# Substitutions in a minibinder against archaeal acetylglutamate kinase

The target was an archaeal acetylglutamate kinase, an enzyme of arginine biosynthesis. The binding site combined its N-terminal strand with a largely hydrophobic surface formed by neighbouring helices and bordered by loops.

Target sequence: MKTVNILVEALPYIKKFHRKKIMIKYGGHAMIDEAAMDSTARDTVLLKYVGMEPVVVHGGGPEISRAMNKMGKEPKFIEGLRVTDEETMEIVKMVLVGKINTSIVSKICYHGGRAIGLSGKDSNLLLARKRAPHVVRDDETGERREIDLGLVGEIESVDPGIINMLTDNNYIPVISPIGVDRDANTLNLNADTVAGEVAAGIGAEKLIVLTDVPGILEDPSDPDTLIRRISVDELSDLVKSGIVEGGMLPKTLTCIQAINDGVSSAHIIDGRVEHSLLLEIFTKKGIGTMITE

The starting binder had 90 residues. Its first strand paired with the target's N-terminal strand, while its second and third helices lay across the helical surface.

Starting binder sequence: GDEDEEDFFKNVVRVIVEPSDDGKSIEIILISKDGSTKTVTITNPHDVKVLLMLIDFFESRDFSTPEQEDLLREIIFSAIYNIIKNQKKQ

Here is the predicted structure of the unmutated complex.
């Protein structure tokens, strides 16, 4: 073991965001690459130790699809939404809660954090209702059809009690994106939406969404068009004009809604960048897109 | 009290972090501008693991730019401050 001598030059210690809750959505490369997940978990622990209160929500779509295939069930999507019958919901629970959540918890604990895995069912954290049938337009006739996606939910309410209790006792909650309805049925939830709704429900200072892109780009083919700072109103205009499209649109809408519901800032950042969480939070320039009122 | 502790930390210019031979504890020596010192022993397993990780970051230069290196020093000092503060509350 080596003795280390650190010259601090009477530097101020970090007081910014002390005891403020920081919602982090683990997505993109951090969910695919083992080394990226390890690095992200490590940096989450560092946020805790500098005095913040991180809370984690994760996704898992590709892992669910892989598990379905291994169990002989073909994944089915309607306009990008997973059709979730009862058998699929059982696979979703096993993969999200049993495999992915426990892996993230283990990595955070490995780095010295006190992680605890939850789903939205624990203490009825995420009360949800089944989504209304999804409207699909027939390409040949233009007629609209309603399709039941199964056990896919929309969040009705977030009960912050279990999260507050855990963060008050130095735990880092790691939340799987499933919910419960009033009849105790399990519902599959969109992970970005869960992150935004929980961030609002717990009064988080920041919502940070880890992705595989630099942030919101005016031109997706040109990284020099990265928008570093944008207001909710300006961002809403970009959505209306069609500049924000494709897979970025749901994340952007989630961030807009979170700000409107009281979160102080939302951030879309590139999880492929080493130490992206620390750089976005603690440097003036940051690395991604910061969205505020 | 807390005000005296915070005033001491404002005057710290150097931190020496010395892990024990068995790796189960860490001695932290805080050296003030006037040369006075305070020594704290950290034994909480989670805190020890985090401090060992931070030592490794510092030595390996995982934060490779001057701005990133300054950030790492601030993170280390802030973590040490918070670990010591929370230890006294127990």
């Amino acid at each position: 073991m080596k003795t280390v001598n650190i010259l601090v030059e009477a530097l101020p210690y970090i007081k910014k965001f002390h005891r403020k809750k920081i919602m982090i959505k683990y997505g993109g490369h951090a969910m695919i690459d083992e080394a990226a997940m390890d690095s992200t978990a490590r940096d989450t622990v560092l946020l805790k130790y500098v005095g913040m209160e991180p809370v984690v929500v994760h996704g898992g779509g590709p892992e669910i699809s892989r598990a379905m295939n291994k169990m002989g069930k073909e994944p089915k999507f309607i306009e990008g939404l997973r059709v979730t019958d009862e058998e699929t919901m059982e696979i979703v629970k096993m993969v999200l809660v049993g495999k992915i959540n426990t892996s993230i918890v283990s990595k955070i604990c490995y780095h010295g954090g006190r992680a605890i895995g939850l789903s939205g069912k624990d203490s009825n954290l995420l009360l949800a209702r089944k989504r209304a049938p999804h409207v699909v337009r027939d390409d040949e006739t233009g007629e609209r059809r309603e399709i039941d996606l199964g056990l896919v939910g929309e969040i009705e309410s977030v009960d912050p009690g279990i999260i507050n209790m855990l963060t008050d006792n130095n735990y880092i909650p790691v939340i799987s994106p499933i919910g419960v309805d009033r009849d105790a049925n399990t519902l599959n939830l969109n992970a970005d939406t869960v992150a935004g709704e929980v961030a609002a429900g717990i009064g988080a200072e920041k919502l940070i969404v880890l992705t595989d892109v630099p942030g919101i780009l005016e031109d997706p083919s040109d990284p020099d068009t990265l928008i570093r700072r944008i207001s909710v109103d300006e961002l809403s205009d970009l959505v209306k004009s069609g500049i924000v499209e494709g897979g970025m649109l749901p994340k952007t809408l989630t961030c807009i809604q979170a700000i409107n519901d009281g979160v102080s800032s939302a951030h879309i950042i590139d999880g492929r960048v080493e130490h992206s969480l620390l750089l976005e939070i603690f440097t003036k320039k940051g690395i991604g897109t910061m969205i505020t009122e | 009290g807390d005000e005296d502790e915070e005033d001491f930390f404002k005057n710290v210019v150097r931190v020496i972090v010395e892990p024990s031979d068995d790796g189960k504890s860490i001695e932290i020596i805080l050296i003030s501008k006037d040369g006075s010192t305070k020594t704290v022993t950290i034994t909480n397993p989670h805190d020890v693991k985090v401090l060992l990780m931070l030592i490794d970051f510092f030595e390996s230069r995982d934060f490779s730019t001057p701005e990133q290196e300054d950030l790492l020093r601030e993170i280390i000092f802030s973590a040490i401050y918070n670990i010591i503060k929370n230890q006294k509350k127990q």

All structures and changes in binding described here were predicted by computation, and none was measured. Each design was made from the best design so far and compared with it.

## His46Asn

Predicted affinity fell with His46Asn. In the binder's second helix, His46 had hydrogen-bonded to the backbone of target Gly112 and rested against both that glycine and target Arg114. The smaller asparagine still touched Gly112 but lost the hydrogen bond and the arginine contact. Binder Lys49 also left Gly112, and binder Phe63 left target His275. A looser hold on these target loops may explain the fall, and the substitution was not kept.

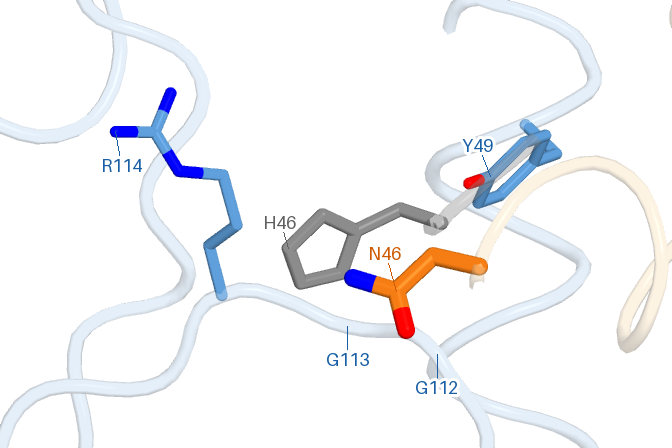
His46Asn beside target Tyr49, Gly112 and Arg114, with the old side chain in gray, the new one in orange and target residues in blue. These views use one predicted model apiece and draw its polar contacts as dashes; the text counts only contacts that most of the models share.

## Asp47Lys/Val50Ile

With Asp47Lys/Val50Ile, both in the second helix, predicted affinity fell sharply. Binder Asp47 had hydrogen-bonded to target Tyr49, whereas lysine only lay against it. Binder Val50 had touched target Tyr49 and Gly112, and isoleucine exchanged the glycine for target Leu46. Binder His46 also lost its hydrogen bond to Gly112. A charged lysine cannot accept a hydrogen bond from tyrosine as aspartate can, which may have mattered, but neither substitution was tested alone. Both were dropped.

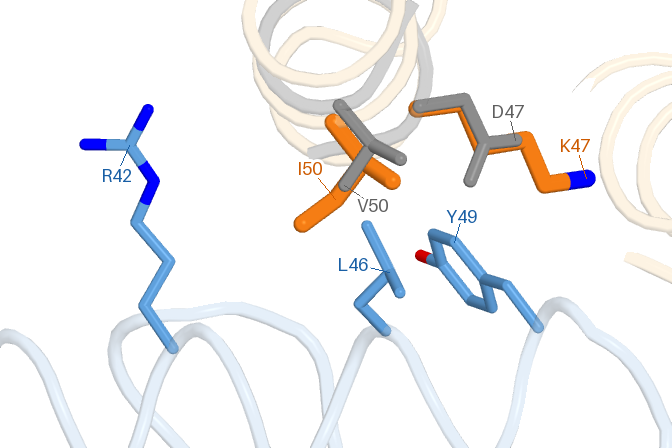
Asp47Lys/Val50Ile near target Arg42, Leu46 and Tyr49, with the old binder superimposed on the new pose.

## Val12Phe

Val12Phe brought a large fall in predicted affinity. The valine, in a binder loop, had grazed target Val8, Glu9 and Ala10, and the bulkier ring brushed only Val8. Elsewhere, binder Glu5 and Phe9 reached target Tyr13, while binder Phe63 lost target Leu278. These mixed changes did not explain the size of the fall. The starting binder remained the best design so far.

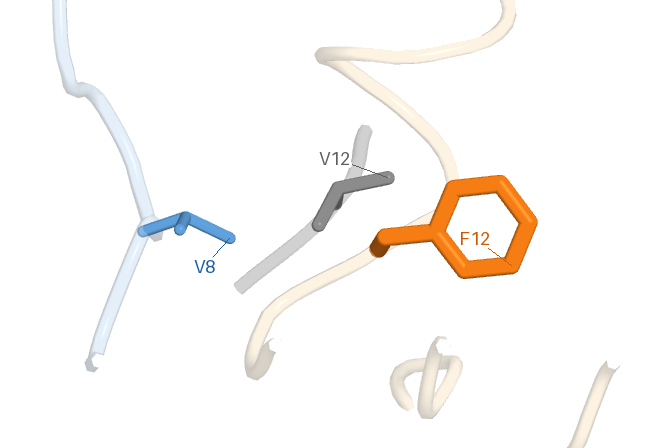
Val12Phe next to target Val8.

## Leu71Ala

Predicted affinity rose when Leu71Ala was made in the third helix. Both side chains sat against target Phe282, but with alanine, binder Phe63 gained target Leu279, binder Glu67 gained target Thr283, and binder Phe9 gained target Ile14. Some contacts around target Gly112 were lost, including the hydrogen bond from binder His46. The smaller side chain may have let the helix settle more comfortably against the target's C-terminal region. Ala71 was carried forward.

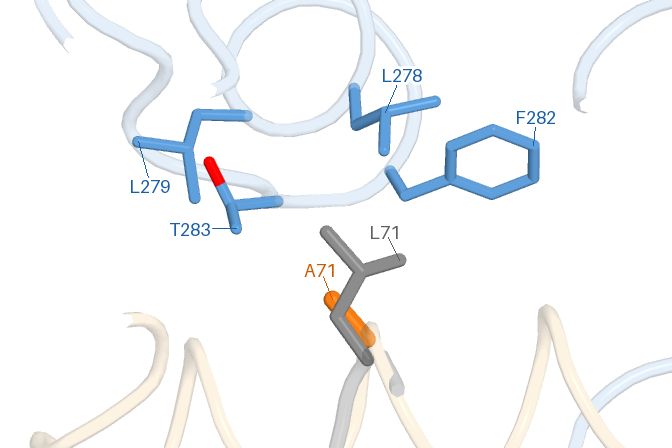
Leu71Ala among target Leu278, Leu279, Phe282 and Thr283.

## Arg61Tyr

After Arg61Tyr, predicted affinity fell steeply. The arginine, in the loop between the binder's second and third helices, had made no lasting contact with the target. Tyrosine leaned on target His275, but binder Asp62 lost its contact with that histidine. Binder Phe57 traded target Leu46 for Leu278, and binder Phe9 lost target Ile14. The new ring may have disturbed more useful packing than it supplied, and Arg61 was retained.

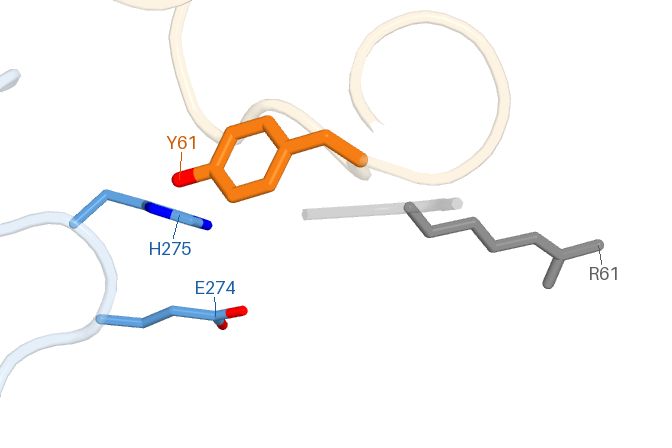
Arg61Tyr near target Glu274 and His275, with the old binder overlaid on the new pose.

## Met53Phe/Glu74Leu

The pair Met53Phe/Glu74Leu produced a rise in predicted affinity. In the binder's second helix, Phe53 covered target Arg42 and Leu46 as methionine had, but with a more rigid side chain. In the third helix, Glu74 had formed a salt bridge with target Lys16, and leucine instead nestled against target Tyr13 and Phe17. Binder Lys10 gained target Leu11, while binder Val13 lost its backbone hydrogen bond to target Val8. Covering aromatic surface can be worth more than an exposed salt bridge, although the gain could not be assigned to either substitution. Both were kept.

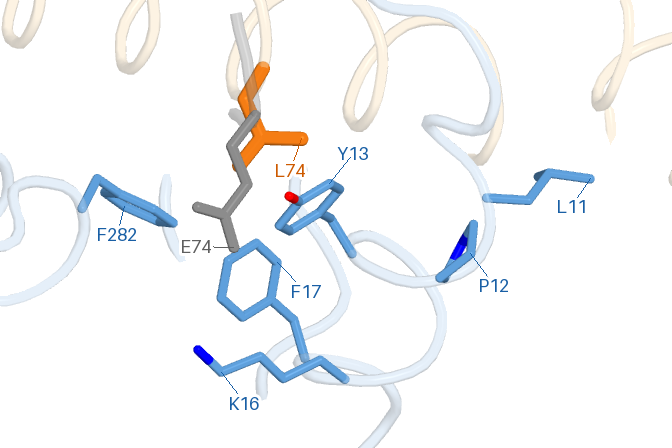
Glu74Leu with nearby target residues, including Tyr13, Lys16 and Phe17.

## Lys10Ala/Phe53Val/Glu67Arg/Ile76Lys

Predicted affinity fell greatly with Lys10Ala/Phe53Val/Glu67Arg/Ile76Lys. The binder could not be placed reliably, so only the earlier contacts offered clues. Binder Lys10 had touched target Leu11, and binder Phe53 had covered target Arg42 and Leu46. In the third helix, Glu67 had hydrogen-bonded to the backbone of target Lys284 and Lys285, and Ile76 had skimmed target Val4. Smaller side chains, a charge reversal beside lysines or a new charge at a hydrophobic position could each have contributed. None was carried forward.

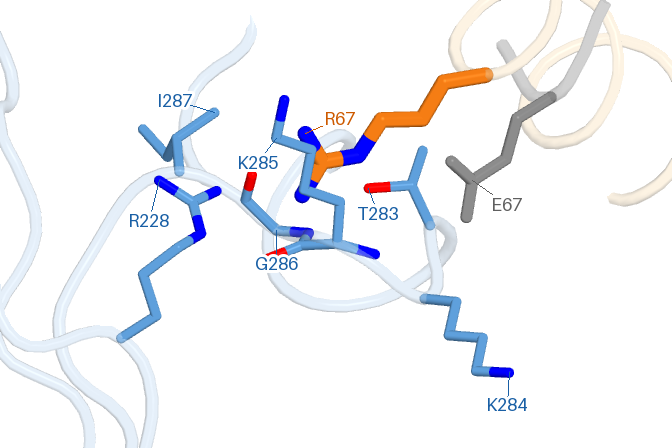
Glu67Arg near target Thr283, Lys284 and Lys285, with the variant superimposed on the earlier design's pose.

## Leu54Ala/Gln68Arg

Leu54Ala/Gln68Arg led to a steep fall in predicted affinity. Alanine in the second helix still touched target Leu46, though it offered much less hydrophobic surface than leucine. In the third helix, Gln68 had rested on target Leu279, whereas arginine found no stable partner. Binder Phe58 also lost target Val4, although binder Val13 regained its backbone bond to target Val8. Poorer coverage of the target leucines was a plausible cause, with each substitution's share unknown. The pair was discarded.

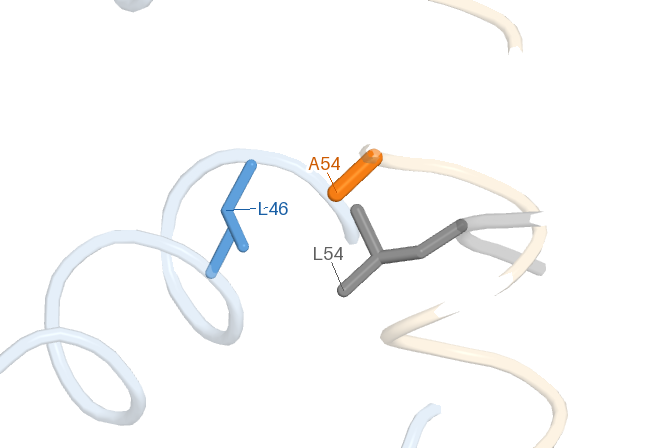
Leu54Ala beside target Leu46.

## Arg14Gln/Val17Leu/His46Asn/Ser78Leu

With Arg14Gln/Val17Leu/His46Asn/Ser78Leu, predicted affinity rose. Ser78, in the binder's third helix, had touched only target Val50, while leucine also reached target Tyr13, Ile14 and Phe17, the last of which binder Leu74 released. On the binder's strand, Arg14 had lain against target Thr3 and Val17 had shared a backbone hydrogen bond with target Lys2. Their replacements made only glancing contacts. Binder Asn46 touched target Gly112, as histidine had.

Filling a hydrophobic patch with Leu78 was a likely contributor, but no design isolated it. His46Asn had been unfavourable alone and may have cost less here because the histidine's hydrogen bond was already gone. All four substitutions were carried forward.

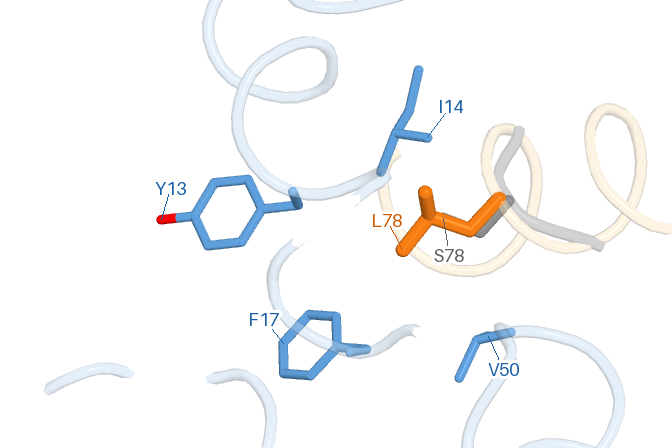
Ser78Leu among target Tyr13, Ile14, Phe17 and Val50.

## Glu59Leu

Glu59Leu left predicted affinity about the same. This second-helix glutamate had formed a salt bridge with target Lys2. Leucine gave up the charge pairing but lay against target Lys2 and Val4, and binder Leu17 also settled onto Val4. Either the added packing compensated or the salt bridge had contributed little. Glu59 stayed.

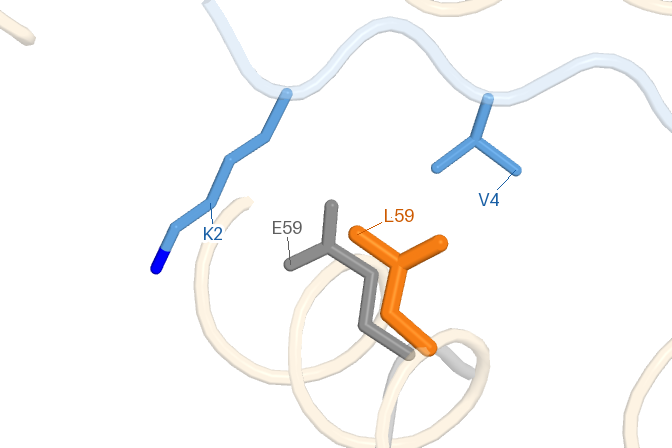
Glu59Leu alongside target Lys2 and Val4.

## Asn86Lys

Predicted affinity was essentially unchanged by Asn86Lys. At this position, late in the third helix, neither side chain engaged the target consistently, so the added charge presumably had little to act on. The substitution was not adopted.

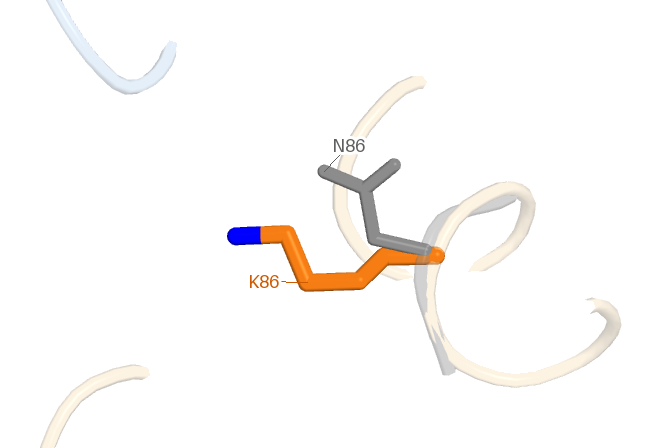
Asn86Lys, with no target residue near enough to be drawn.

## Val15Ile/Ala71Leu/Phe77Leu/Ala79Gln

A large fall in predicted affinity followed Val15Ile/Ala71Leu/Phe77Leu/Ala79Gln. The binder shifted on the target. Its strand residue Ile15 made a backbone hydrogen bond to target Ile6, which valine had simply touched, and met target Val8. In the third helix, Leu71 reached beyond target Phe282 to Ile14, Phe17 and Val50. Binder Leu77 lost the phenylalanine's contacts with target Ala10 and Ile14, and Gln79 brushed target Arg42 and Leu46 where alanine had brushed Tyr49 and Val50.

Binder Asp47 came away from target Tyr49, and binder Asn46 from target Gly112. Added bulk at binder positions 71 and 79 may have displaced the helix, consistent with the earlier benefit of Ala71. The set was dropped.

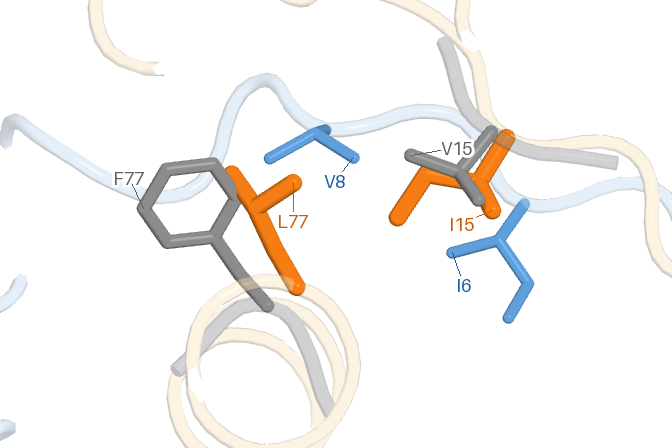
Val15Ile/Phe77Leu near target Ile6 and Val8, with the old binder superimposed on the new pose.

## Val13Thr

With Val13Thr, predicted affinity held roughly level. Valine on the binder's strand had only grazed target Ile6, while threonine formed a backbone hydrogen bond with target Val8. Both are beta-branched residues that suit a strand, which may explain the tolerance. The extra bond brought no evident benefit, and Val13 was retained.

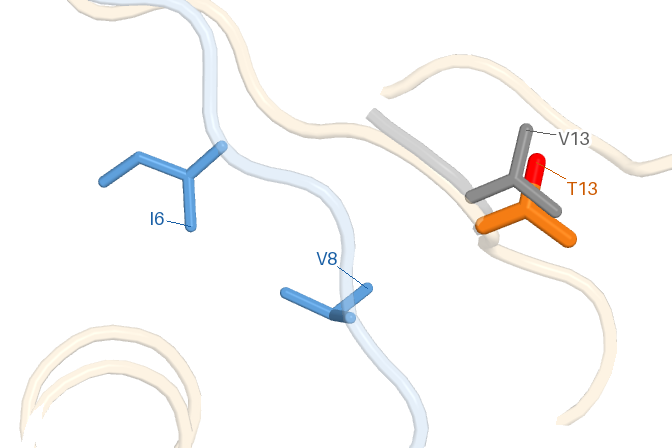
Val13Thr beside target Ile6 and Val8.

## Glu59Gln

Glu59Gln made little difference to predicted affinity. Glutamine, similar in shape to glutamate but uncharged, stayed against target Lys2 without the salt bridge. Together with the leucine result, this suggested that the charge pairing added little, as is common for exposed salt bridges. The best design so far kept Glu59.

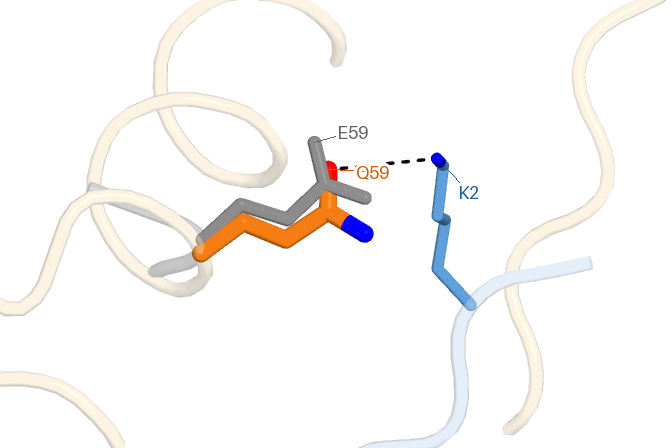
Glu59Gln next to target Lys2.

## Glu18Gln/Phe53Tyr/Ile75Pro/Ala79Pro

Predicted affinity fell sharply with Glu18Gln/Phe53Tyr/Ile75Pro/Ala79Pro. On the binder's strand, Gln18 touched target Met1, where glutamate had had no regular partner. Binder Tyr53 kept target Arg42 and hydrogen-bonded to Asp43 and His275, but lost Leu46. Binder Ile75 had covered target Val50, Leu278 and Phe282, whereas proline met Leu46 and Phe282. Binder Pro79 pressed on target Leu46, Tyr49 and Val50, a surface alanine had scarcely reached.

Binder Glu6 lost its salt bridge to target Lys15, and binder Glu67 its hydrogen bond to target Lys284. Proline lacks the backbone hydrogen that a helix relies on, so distortion of the third helix was a plausible cause, though not an isolated one. None of the substitutions was kept.

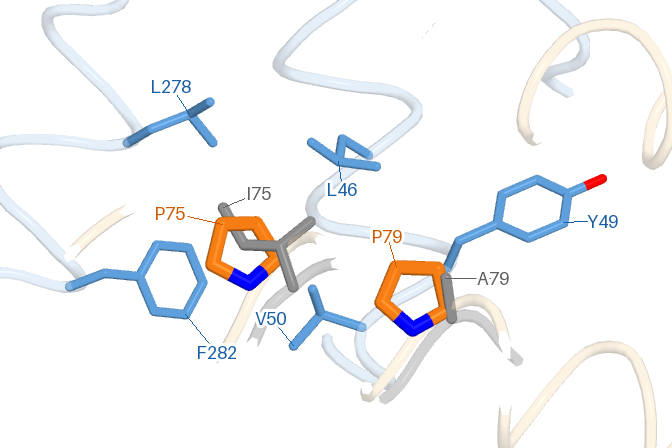
Ile75Pro/Ala79Pro facing target Leu46, Tyr49, Val50, Leu278 and Phe282.

## Lys49Gly/Asp62Glu/Glu67Thr/Ile83Asn

For Lys49Gly/Asp62Glu/Glu67Thr/Ile83Asn, the fall in predicted affinity was large. No trustworthy bound arrangement emerged, leaving the new contacts unknown. Previously, binder Lys49 had hydrogen-bonded to the backbone of target Tyr110 and touched His111, and binder Asp62 had skirted target His275. Binder Glu67 had bonded to the backbone of target Lys284 and Lys285, and binder Ile83 had rested on target Tyr49. Glycine may have loosened the second helix, threonine may have been too short for the target loop, and asparagine would offer less hydrophobic surface. The set was discarded.

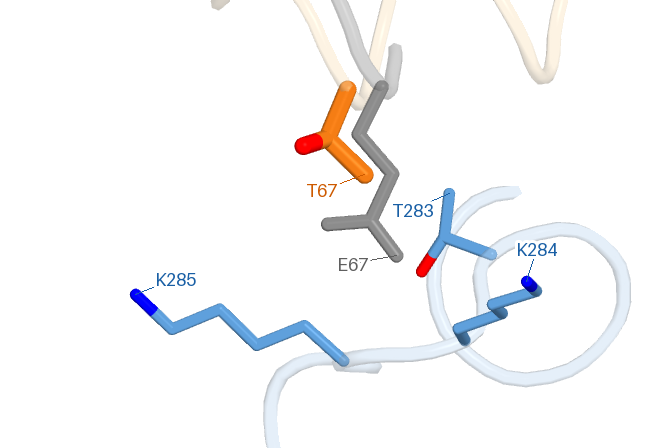
Glu67Thr near target Thr283, Lys284 and Lys285.

## Arg14Gln/Val17Leu/His46Asn/Met53Phe/Leu71Ala/Glu74Leu/Ser78Leu

The best design overall carried these seven substitutions. Its predicted affinity was far above that of the starting binder, and its interface was modelled with confidence.

Final binder sequence: GDEDEEDFFKNVVQVILEPSDDGKSIEIILISKDGSTKTVTITNPNDVKVLLFLIDFFESRDFSTPEQEDALRLIIFLAIYNIIKNQKKQ

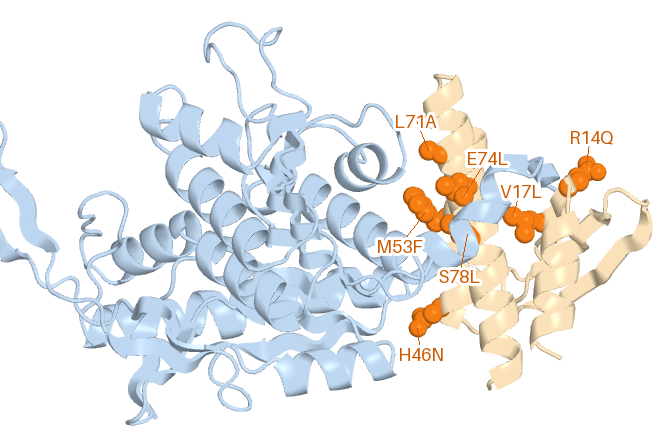
The whole final complex, with the target in pale blue, the binder in pale orange and side chains that differ from the start as orange spheres.

The predictions favoured a hydrophobic face on the binder's third helix, with side chains sized to fit. Binder Leu74, Phe77 and Leu78 covered the target around Tyr13, Ile14 and Phe17, while Ile75 spanned target Val50, Leu278 and Phe282. Binder position 71 did better with a small alanine, the only gain traced to a single substitution. Binder Phe53 and Leu54 supplied large nonpolar side chains against target Leu46, as Phe57 and Phe63 did around target His275 and Leu278.

The favoured design also kept hydrogen bonds from binder Asp47 to target Tyr49, and from binder Lys49, Glu67 and Asn82 to the target backbone, although none was tested alone. Binder positions 13, 59 and 86 tolerated the replacements tried. The predictions argued against aromatic rings at binder positions 12 and 61. Less certainly, because the substitutions came in groups, they disfavoured proline in the third helix, charge reversal at 47 or 67, and smaller side chains at 53 or 54.